# A nanobody against a Tistrella PqqD family protein

The starting design is a nanobody that lays its CDR3 loop across a largely helical face of its target, a PqqD family protein from Tistrella, with CDR1 and CDR2 alongside. Nothing here has been tested at the bench: the structures and all effects on binding are computed.

Target sequence: MTQPAPASSVLSPETLVRIRPGILTAEMDGETVLLDAESGAYSALGSTGSRIAALIAEPVSLGDLCRQLTGIYAVDSETCLADVTPFLEGLIGDGLVDVAG

Starting nanobody: QVQLVESGGGLVQAGGSLRLACIASGRISSSYVMAWFRQAPGKEREFVAAIKLSNGKTYYGESVKGRFTISRDNAKNTVYLQMNRLKPEDTAVYFCAAVGILPGPPSDESDFNFWGQGTQVTVSS

Structure prediction before any mutation:
């Protein structure tokens, strides 16, 4: 599905995202911690966030990310996209995730 | 880091009401899901209610549906649990919980990675 130009800085299903190169990743007790050692920005992720972090270790579109997540969780694609978008926006705002494309 | 502090617990007679509050501090985005769980002595933590901060969608455990209401402050840093028509079996420590993202309905405590220390609710007959 083609998307119109974004009205502002908006993630779309075609947007590619990934963990920014240089971000440190640690797993502890089923949690993942992402850390930017230079800025001190970090995020402690629960089980779903940890799975997302693993899936975006290499660039992936939001659409493809949600297709993978709907294969794991009892959620439809529209709901998944609505949930994942603000989650990724938060990580991008912290400098932990990049828009790759 | 998210920190959660519960308040509003206490002793109440059966049929009465209490309102719990959970104040969250730290970095919280609209993707967060906040929830209440409870634990009676010798029992596992039981899901009570949850709310998605992005759209206000709510979920309830079957034992409290129709009696309890979860809500949020528009500032999105405080979540409330209004507990009506309380029964002695509602006696428990009530915990606030949070997670940065949870697609689909909450199922159990393993879905959440941030927890408060709990507040006691005691319902006398």
């Amino acid at each position: 599905m083609t998307q119109p130009a974004p009205a502002s800085s908006v993630l779309s299903p075609e947007t590619l995202v990934r963990i920014r190169p240089g971000i440190l990743t640690a797993e502890m007790d089923g949690e993942t911690v992402l850390l930017d050692a230079e800025s001190g920005a970090y995020s402690a992720l629960g089980s779903t966030g940890s799975r997302i972090a693993a899936l975006i270790a290499e660039p992936v579109s939001l659409g493809d990310l949600c297709r993978q997540l709907t294969g794991i969780y009892a959620v439809d694609s529209e709901t998944c996209l609505a949930d994942v978008t603000p989650f990724l926006e938060g990580l991008i705002g912290d400098g932990l995730v990049d828009v790759a494309g | 880091q998210v920190q959660l502090v519960e308040s509003g617990g206490g002793l109440v007679q059966a049929g009465g009401s209490l309102r719990l509050a959970c104040i969250a501090s730290g970095r919280i985005s609209s993707s967060y899901v906040m929830a209440w769980f409870r634990q009676a002595p010798g029992k596992e933590r039981e899901f009570v209610a949850a709310i998605k901060l992005s759209n206000g969608k709510t979920y309830y455990g079957e034992s409290v549906k129709g009696r309890f209401t979860i809500s949020r402050d528009n500032a999105k840093n405080t979540v409330y649990l209004q507990m009506n028509r309380l029964k002695p079996e509602d006696t428990a420590v009530y915990f606030c919980a949070a997670v940065g993202i949870l697609p689909g309905p909450p199922s159990d405590e393993s879905d959440f990675n941030f927890w408060g220390q709990g507040t006691q609710v005691t319902v006398s007959s």

We number each chain sequentially, without an antibody numbering scheme. In CDR3, the binder's Ile101 nestles among the target's Thr48, Ile52, Asp83, Val84 and Phe87, while its Pro103 rests against Thr48, Tyr73 and Val75. Two salt bridges flank them, from the binder's Arg27 and Lys52 to the target's Asp94 and Asp83, respectively. This design is our first baseline, and each new design is built on the best so far and compared with it.

## CDR3 and the helical face

We begin with histidine in place of the binder's Ile101, which is expected to reduce affinity. The pose shifts: histidine gives up the target's Thr48, Ile52, Asp83 and Val84, settles by Leu45, Phe87, Gly90 and Leu91, and hydrogen-bonds to Asp94. The binder's Arg27 loses its salt bridge. A polar ring seems a poor match for isoleucine's mostly nonpolar site.

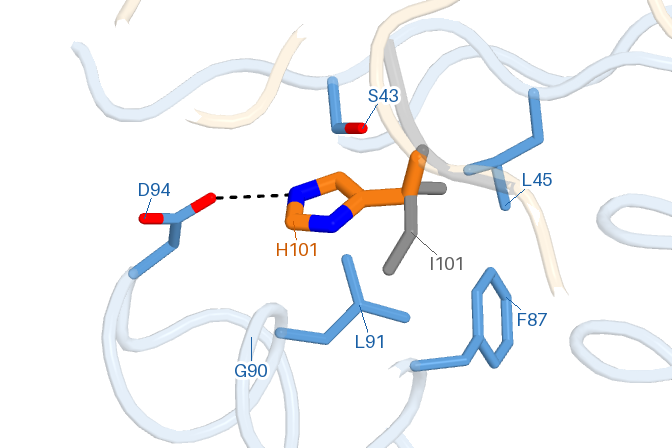
Histidine (orange) in place of Ile101 (gray, from the old binder laid onto the new pose), with the target's Leu45, Phe87, Leu91 and Asp94 in blue. Only one of the repeated predictions is pictured each time, with dashes for its possible hydrogen bonds; only those that persist from model to model count as bonds in the text.

Leucine in place of Pro103 is expected to enhance affinity greatly. It keeps proline's contacts with the target's Thr48 and Tyr73, lets go of Val75, and reaches Leu69 and Cys80. The longer side chain probably fills a hydrophobic pocket that proline only covers. This becomes the baseline.

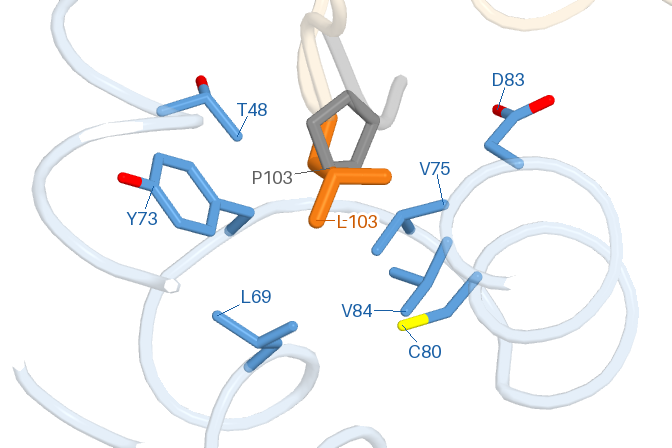
Leucine in place of Pro103, with the target's Thr48, Leu69, Tyr73 and Cys80.

## CDR1, CDR2 and the flanks of CDR3

With tyrosine in place of Ser54 and leucine in place of Gly100, we expect enhanced affinity. Tyrosine retains serine's hydrogen bond to the target's Asp83, adds one to its backbone, and lies along Ala82, Asp83 and Pro86. Leucine presses against the target's Phe87, which glycine only grazes. Both cover more surface, so either may be responsible, and both join the baseline.

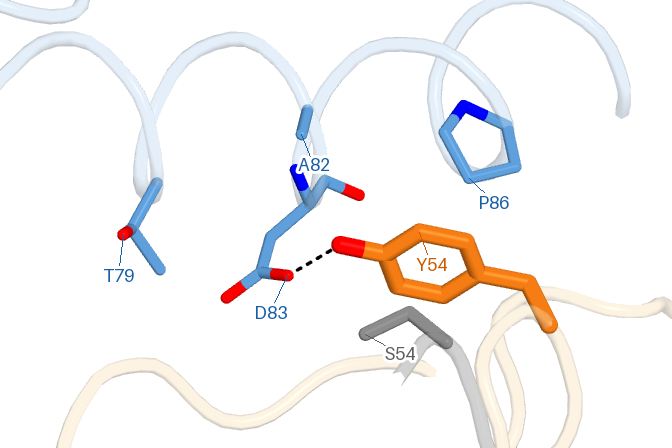
Tyrosine in place of Ser54, with the target's Ala82, Asp83 and Pro86.

The next design has proline in place of both Arg27 and Leu102, and a large reduction in affinity is expected. The salt bridge to the target's Asp94 disappears, as does the bond from the binder's Tyr54 to the Asp83 backbone, though new hydrogen bonds form elsewhere. Position 102 has little contact either way, but proline might constrain the loop, so we cannot blame the lost charge alone.

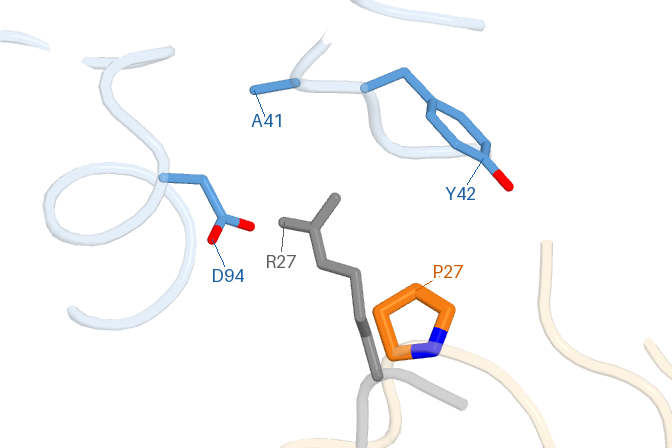
Proline in place of Arg27, with the target's Tyr42 and Asp94.

Leucine in place of Ile101 is expected to reduce affinity. It holds the target's Thr48 and Phe87 and picks up Asp83, but misses Ile52 and Val84. These side chains are isomers, so the position of the branch appears to matter.

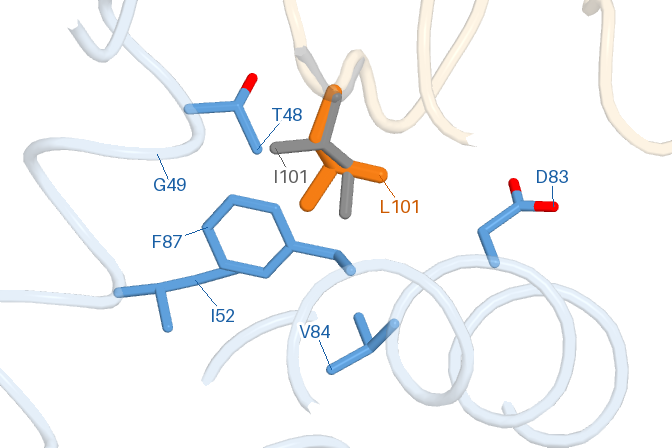
Leucine in place of Ile101, with the target's Thr48, Ile52, Val84 and Phe87.

For isoleucine in place of Pro105, the expectation is reduced affinity. Proline brushes the target's Ala74, and isoleucine finds no lasting partner. Two hydrogen bonds appear elsewhere, while the binder's Tyr54 loses its hold on the target's Pro86 and Asp83 backbone. Any cost is probably indirect.

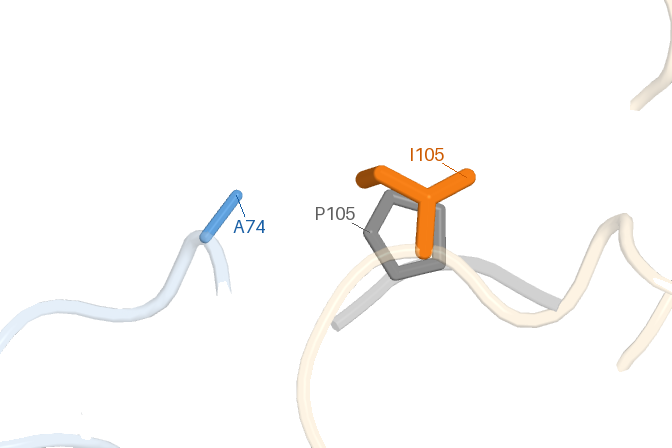
Isoleucine in place of Pro105, with the target's Ala74.

Now take isoleucine in place of Leu100 and phenylalanine in place of Asn113. Affinity is expected to stay about the same. Isoleucine adds the target's Leu45 to the Phe87 contact. Phenylalanine leans on the target's Glu31 and Ala44 but forfeits asparagine's hydrogen bond to the Ala44 backbone. A gain and a loss may cancel, and we keep neither change.

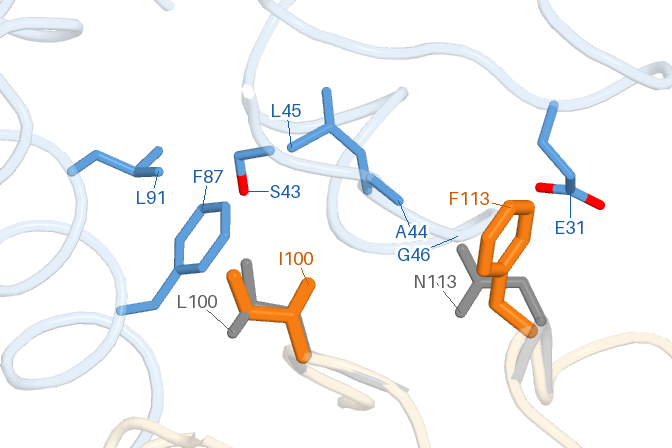
Isoleucine in place of Leu100 and phenylalanine in place of Asn113, with the target's Glu31, Ala44, Leu45 and Phe87.

Glutamine in place of Ser30, together with asparagine in place of Pro105, leaves expected affinity essentially unchanged. The old residues skim the target's Pro86 and Ala74, and the new ones make no persistent contact. Proline is evidently not essential at 105, and the baseline stands.

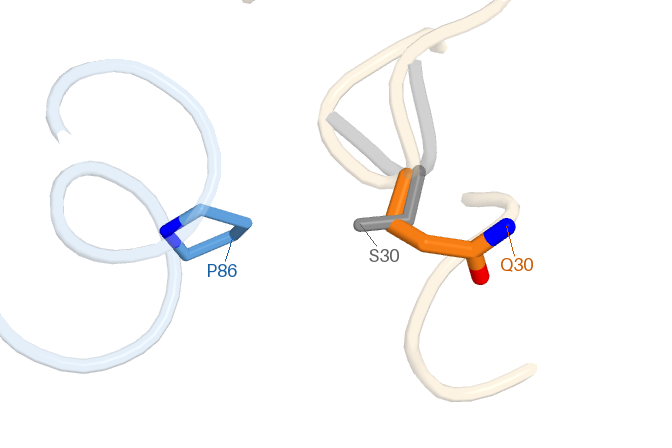
Glutamine in place of Ser30, with the target's Pro86.

Putting tryptophan in place of both Ser30 and Gly104 is expected to reduce affinity. Where the small residues hardly meet the target, the rings reach its Gln3 and Tyr73, respectively. The binder's Gln1 loses a hydrogen bond to the target's Ala44 backbone. The bulk may be awkward, but the contacts do not settle the cause.

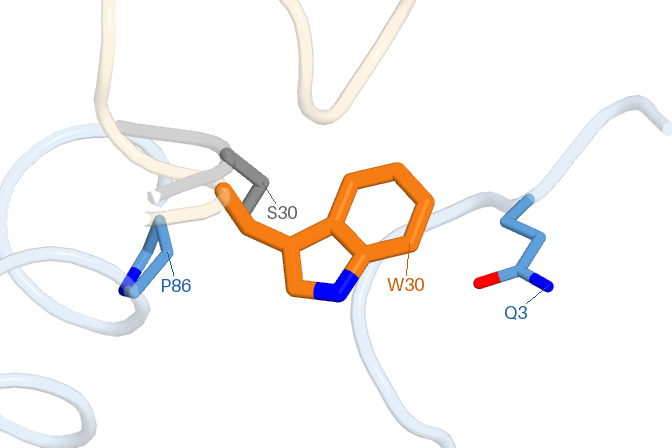
Tryptophan in place of Ser30, with the target's Gln3 and Pro86.

Glutamate in place of Arg27 and aspartate in place of Ser29 are together expected to reduce affinity. The salt bridge to the target's Asp94 goes, and the new aspartate merely grazes Gly90. The binder's Gln1 and Asn113 also lose their bonds to the target's Ala44 backbone. Negative charge plausibly suits this acidic edge poorly.

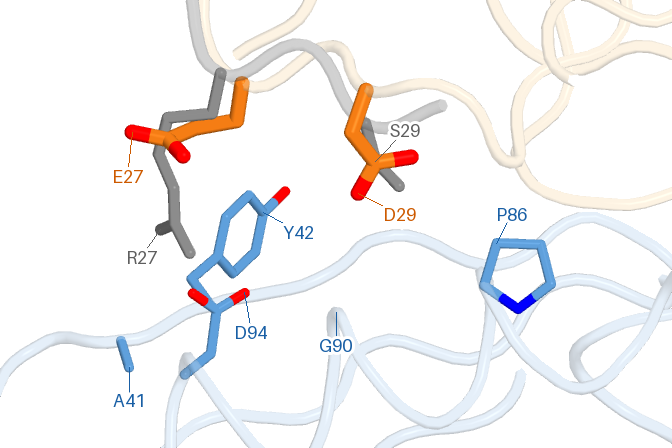
Glutamate in place of Arg27 and aspartate in place of Ser29, with the target's Gly90 and Asp94.

## Along CDR3 and around the rim

With asparagine in place of Leu103 and tyrosine in place of Phe114, expected affinity is sharply reduced. No reliable binding pose emerges, so we have only the old contacts to read. Phenylalanine scarcely meets the target's Ala44, whereas leucine fills the pocket by Leu69 and Cys80. A polar amide in that pocket is the likelier cause, though it is not isolated here.

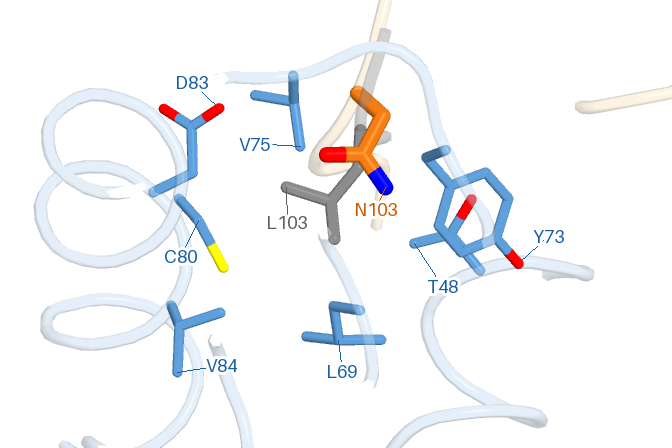
Asparagine in place of Leu103, with the target's Thr48, Leu69, Tyr73 and Cys80.

Isoleucine in place of Leu100, this time with alanine in place of Gly104, is expected to enhance affinity. Isoleucine again spans the target's Leu45 and Phe87. Alanine sets a methyl group against the target's Tyr73, where glycine only skirts Ala74 and Val75, and may also steady the loop. Neither change is tested alone, and both enter the baseline.

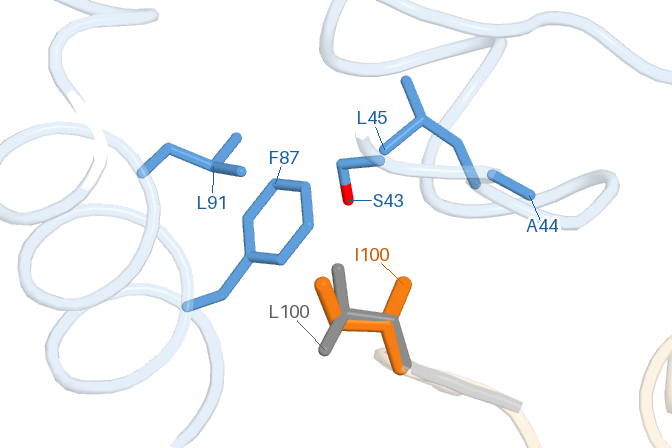
Isoleucine in place of Leu100, with the target's Leu45 and Phe87.

We expect little difference in affinity from valine in place of Leu102. Both residues just brush the target's Thr48 and Asp83, suggesting that this side chain contributes little. A few contacts appear elsewhere, and the binder's Ala104 slips off the target's Tyr73. Leucine stays.

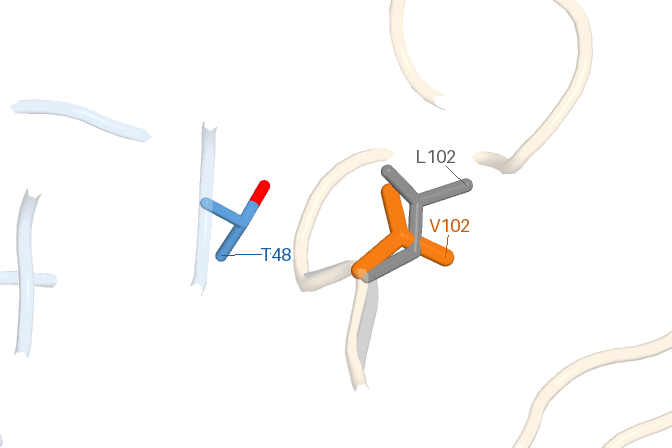
Valine in place of Leu102, with the target's Thr48.

Glutamate in place of Ser110 is expected to leave affinity much as it is. Neither residue engages the target consistently, so the charge probably faces solvent. We keep serine.

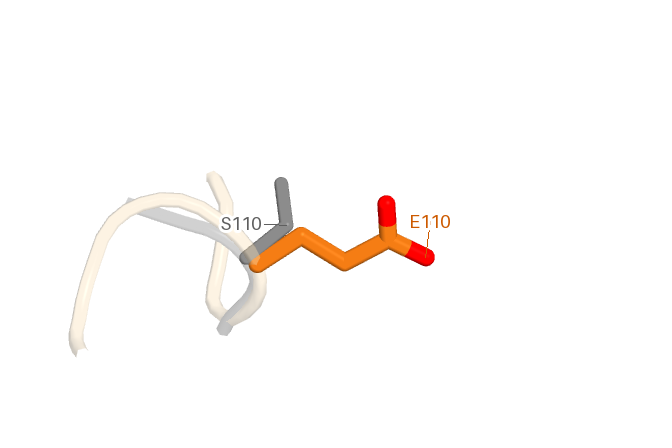
Glutamate in place of Ser110, with no target residue close enough to draw.

For lysine in place of Arg27 and isoleucine in place of Leu53, expected affinity holds about level. Lysine preserves the salt bridge to the target's Asp94, and position 53 stays clear of the target. Either positive side chain seems to serve, and the baseline is unchanged.

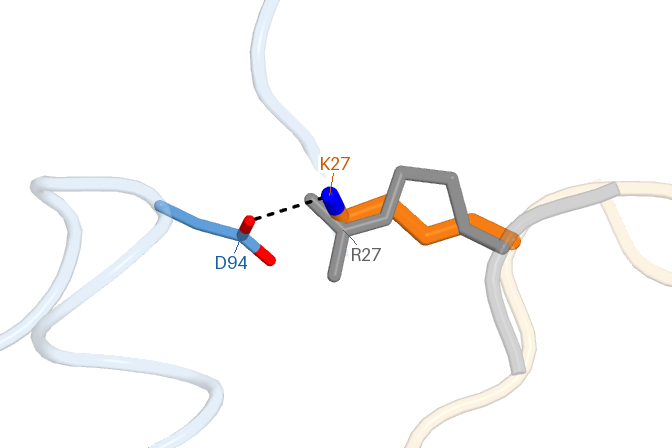
Lysine in place of Arg27, with the target's Asp94.

Phenylalanine in place of Ile101, paired with aspartate in place of Asn113, is expected to reduce affinity greatly. The ring retains isoleucine's partners and adds the target's Asp83, though it may crowd the site. Aspartate trades hydrogen bonds to the target's Glu31 and Ala44 backbone for one to the Gly46 backbone, and brings its negative charge close to Glu31. Crowding, repulsion or both could be responsible.

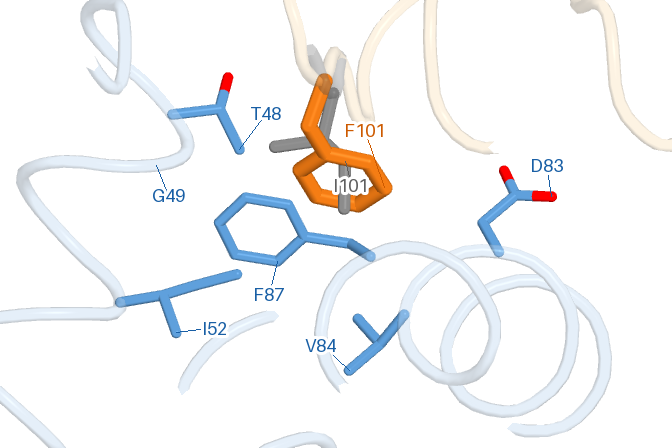
Phenylalanine in place of Ile101, with the target's Thr48, Ile52, Val84 and Phe87.

Glycine in place of Leu103 brings a steep reduction in expected affinity. The side chain that meets the target's Thr48, Leu69, Tyr73, Cys80 and Asp83 is gone, and the binder finds no dependable pose. This single change supports the idea that leucine anchors the loop, although glycine's flexibility may contribute.

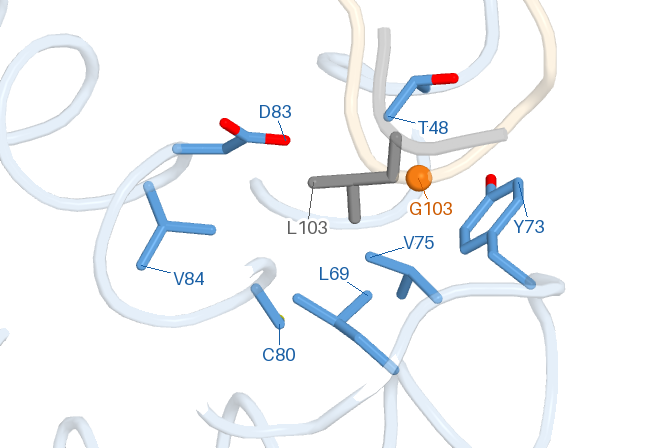
Glycine in place of Leu103, laid onto the earlier design's pose, with the target's Thr48, Leu69, Tyr73 and Cys80.

Glutamate in place of Leu53 and threonine in place of Ile100 are expected to reduce affinity. Threonine still meets the target's Leu45 and Phe87, but offers them a polar hydroxyl. Glutamate, like leucine, has no stable partner, yet the neighboring Lys52 and Tyr54 each lose a contact with the target's Asp83. Either change could carry the cost.

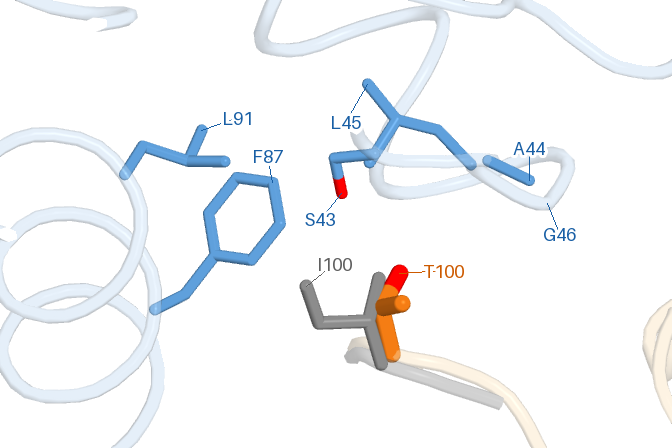
Threonine in place of Ile100, with the target's Leu45 and Phe87.

## The whole interface

The best design overall has tyrosine in place of Ser54, isoleucine in place of Gly100, leucine in place of Pro103 and alanine in place of Gly104. It is expected to enhance affinity greatly over the start, and its interface is predicted with confidence.

Final nanobody: QVQLVESGGGLVQAGGSLRLACIASGRISSSYVMAWFRQAPGKEREFVAAIKLYNGKTYYGESVKGRFTISRDNAKNTVYLQMNRLKPEDTAVYFCAAVIILLAPPSDESDFNFWGQGTQVTVSS

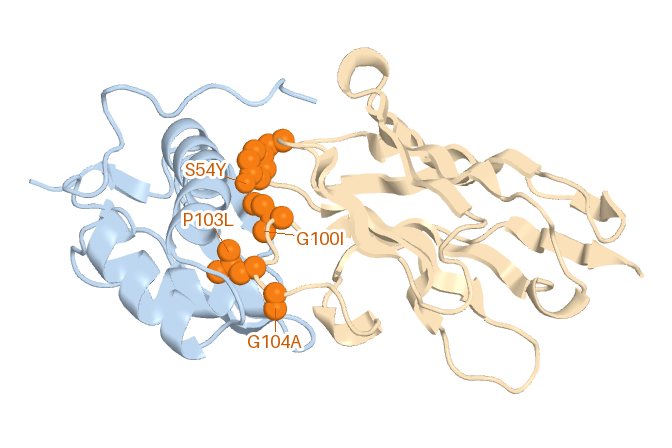
The whole final complex, with the target pale blue, the binder pale orange and the side chains that differ from the start as orange spheres.

So what does this target want? Above all, the predictions favor well-fitted aliphatic side chains in CDR3: leucine at 103 for the pocket by the target's Leu69, Tyr73 and Cys80, and isoleucine at 101 against Ile52, Val84 and Phe87. With evidence only from paired changes, they also favor isoleucine at the binder's 100, alanine at 104 and tyrosine at 54. Around that core, the favored designs keep a positive charge at 27 for the target's Asp94, the binder's Lys52 for Asp83, and a neutral residue at 113 beside Glu31.

The predictions argue against emptying the pocket at 103 or placing polar groups in the core, and even leucine is a poorer substitute at 101. They also caution against negative charges near the target's Glu31 or Asp94, and against bulk at the rim that adds contact without improving the fit.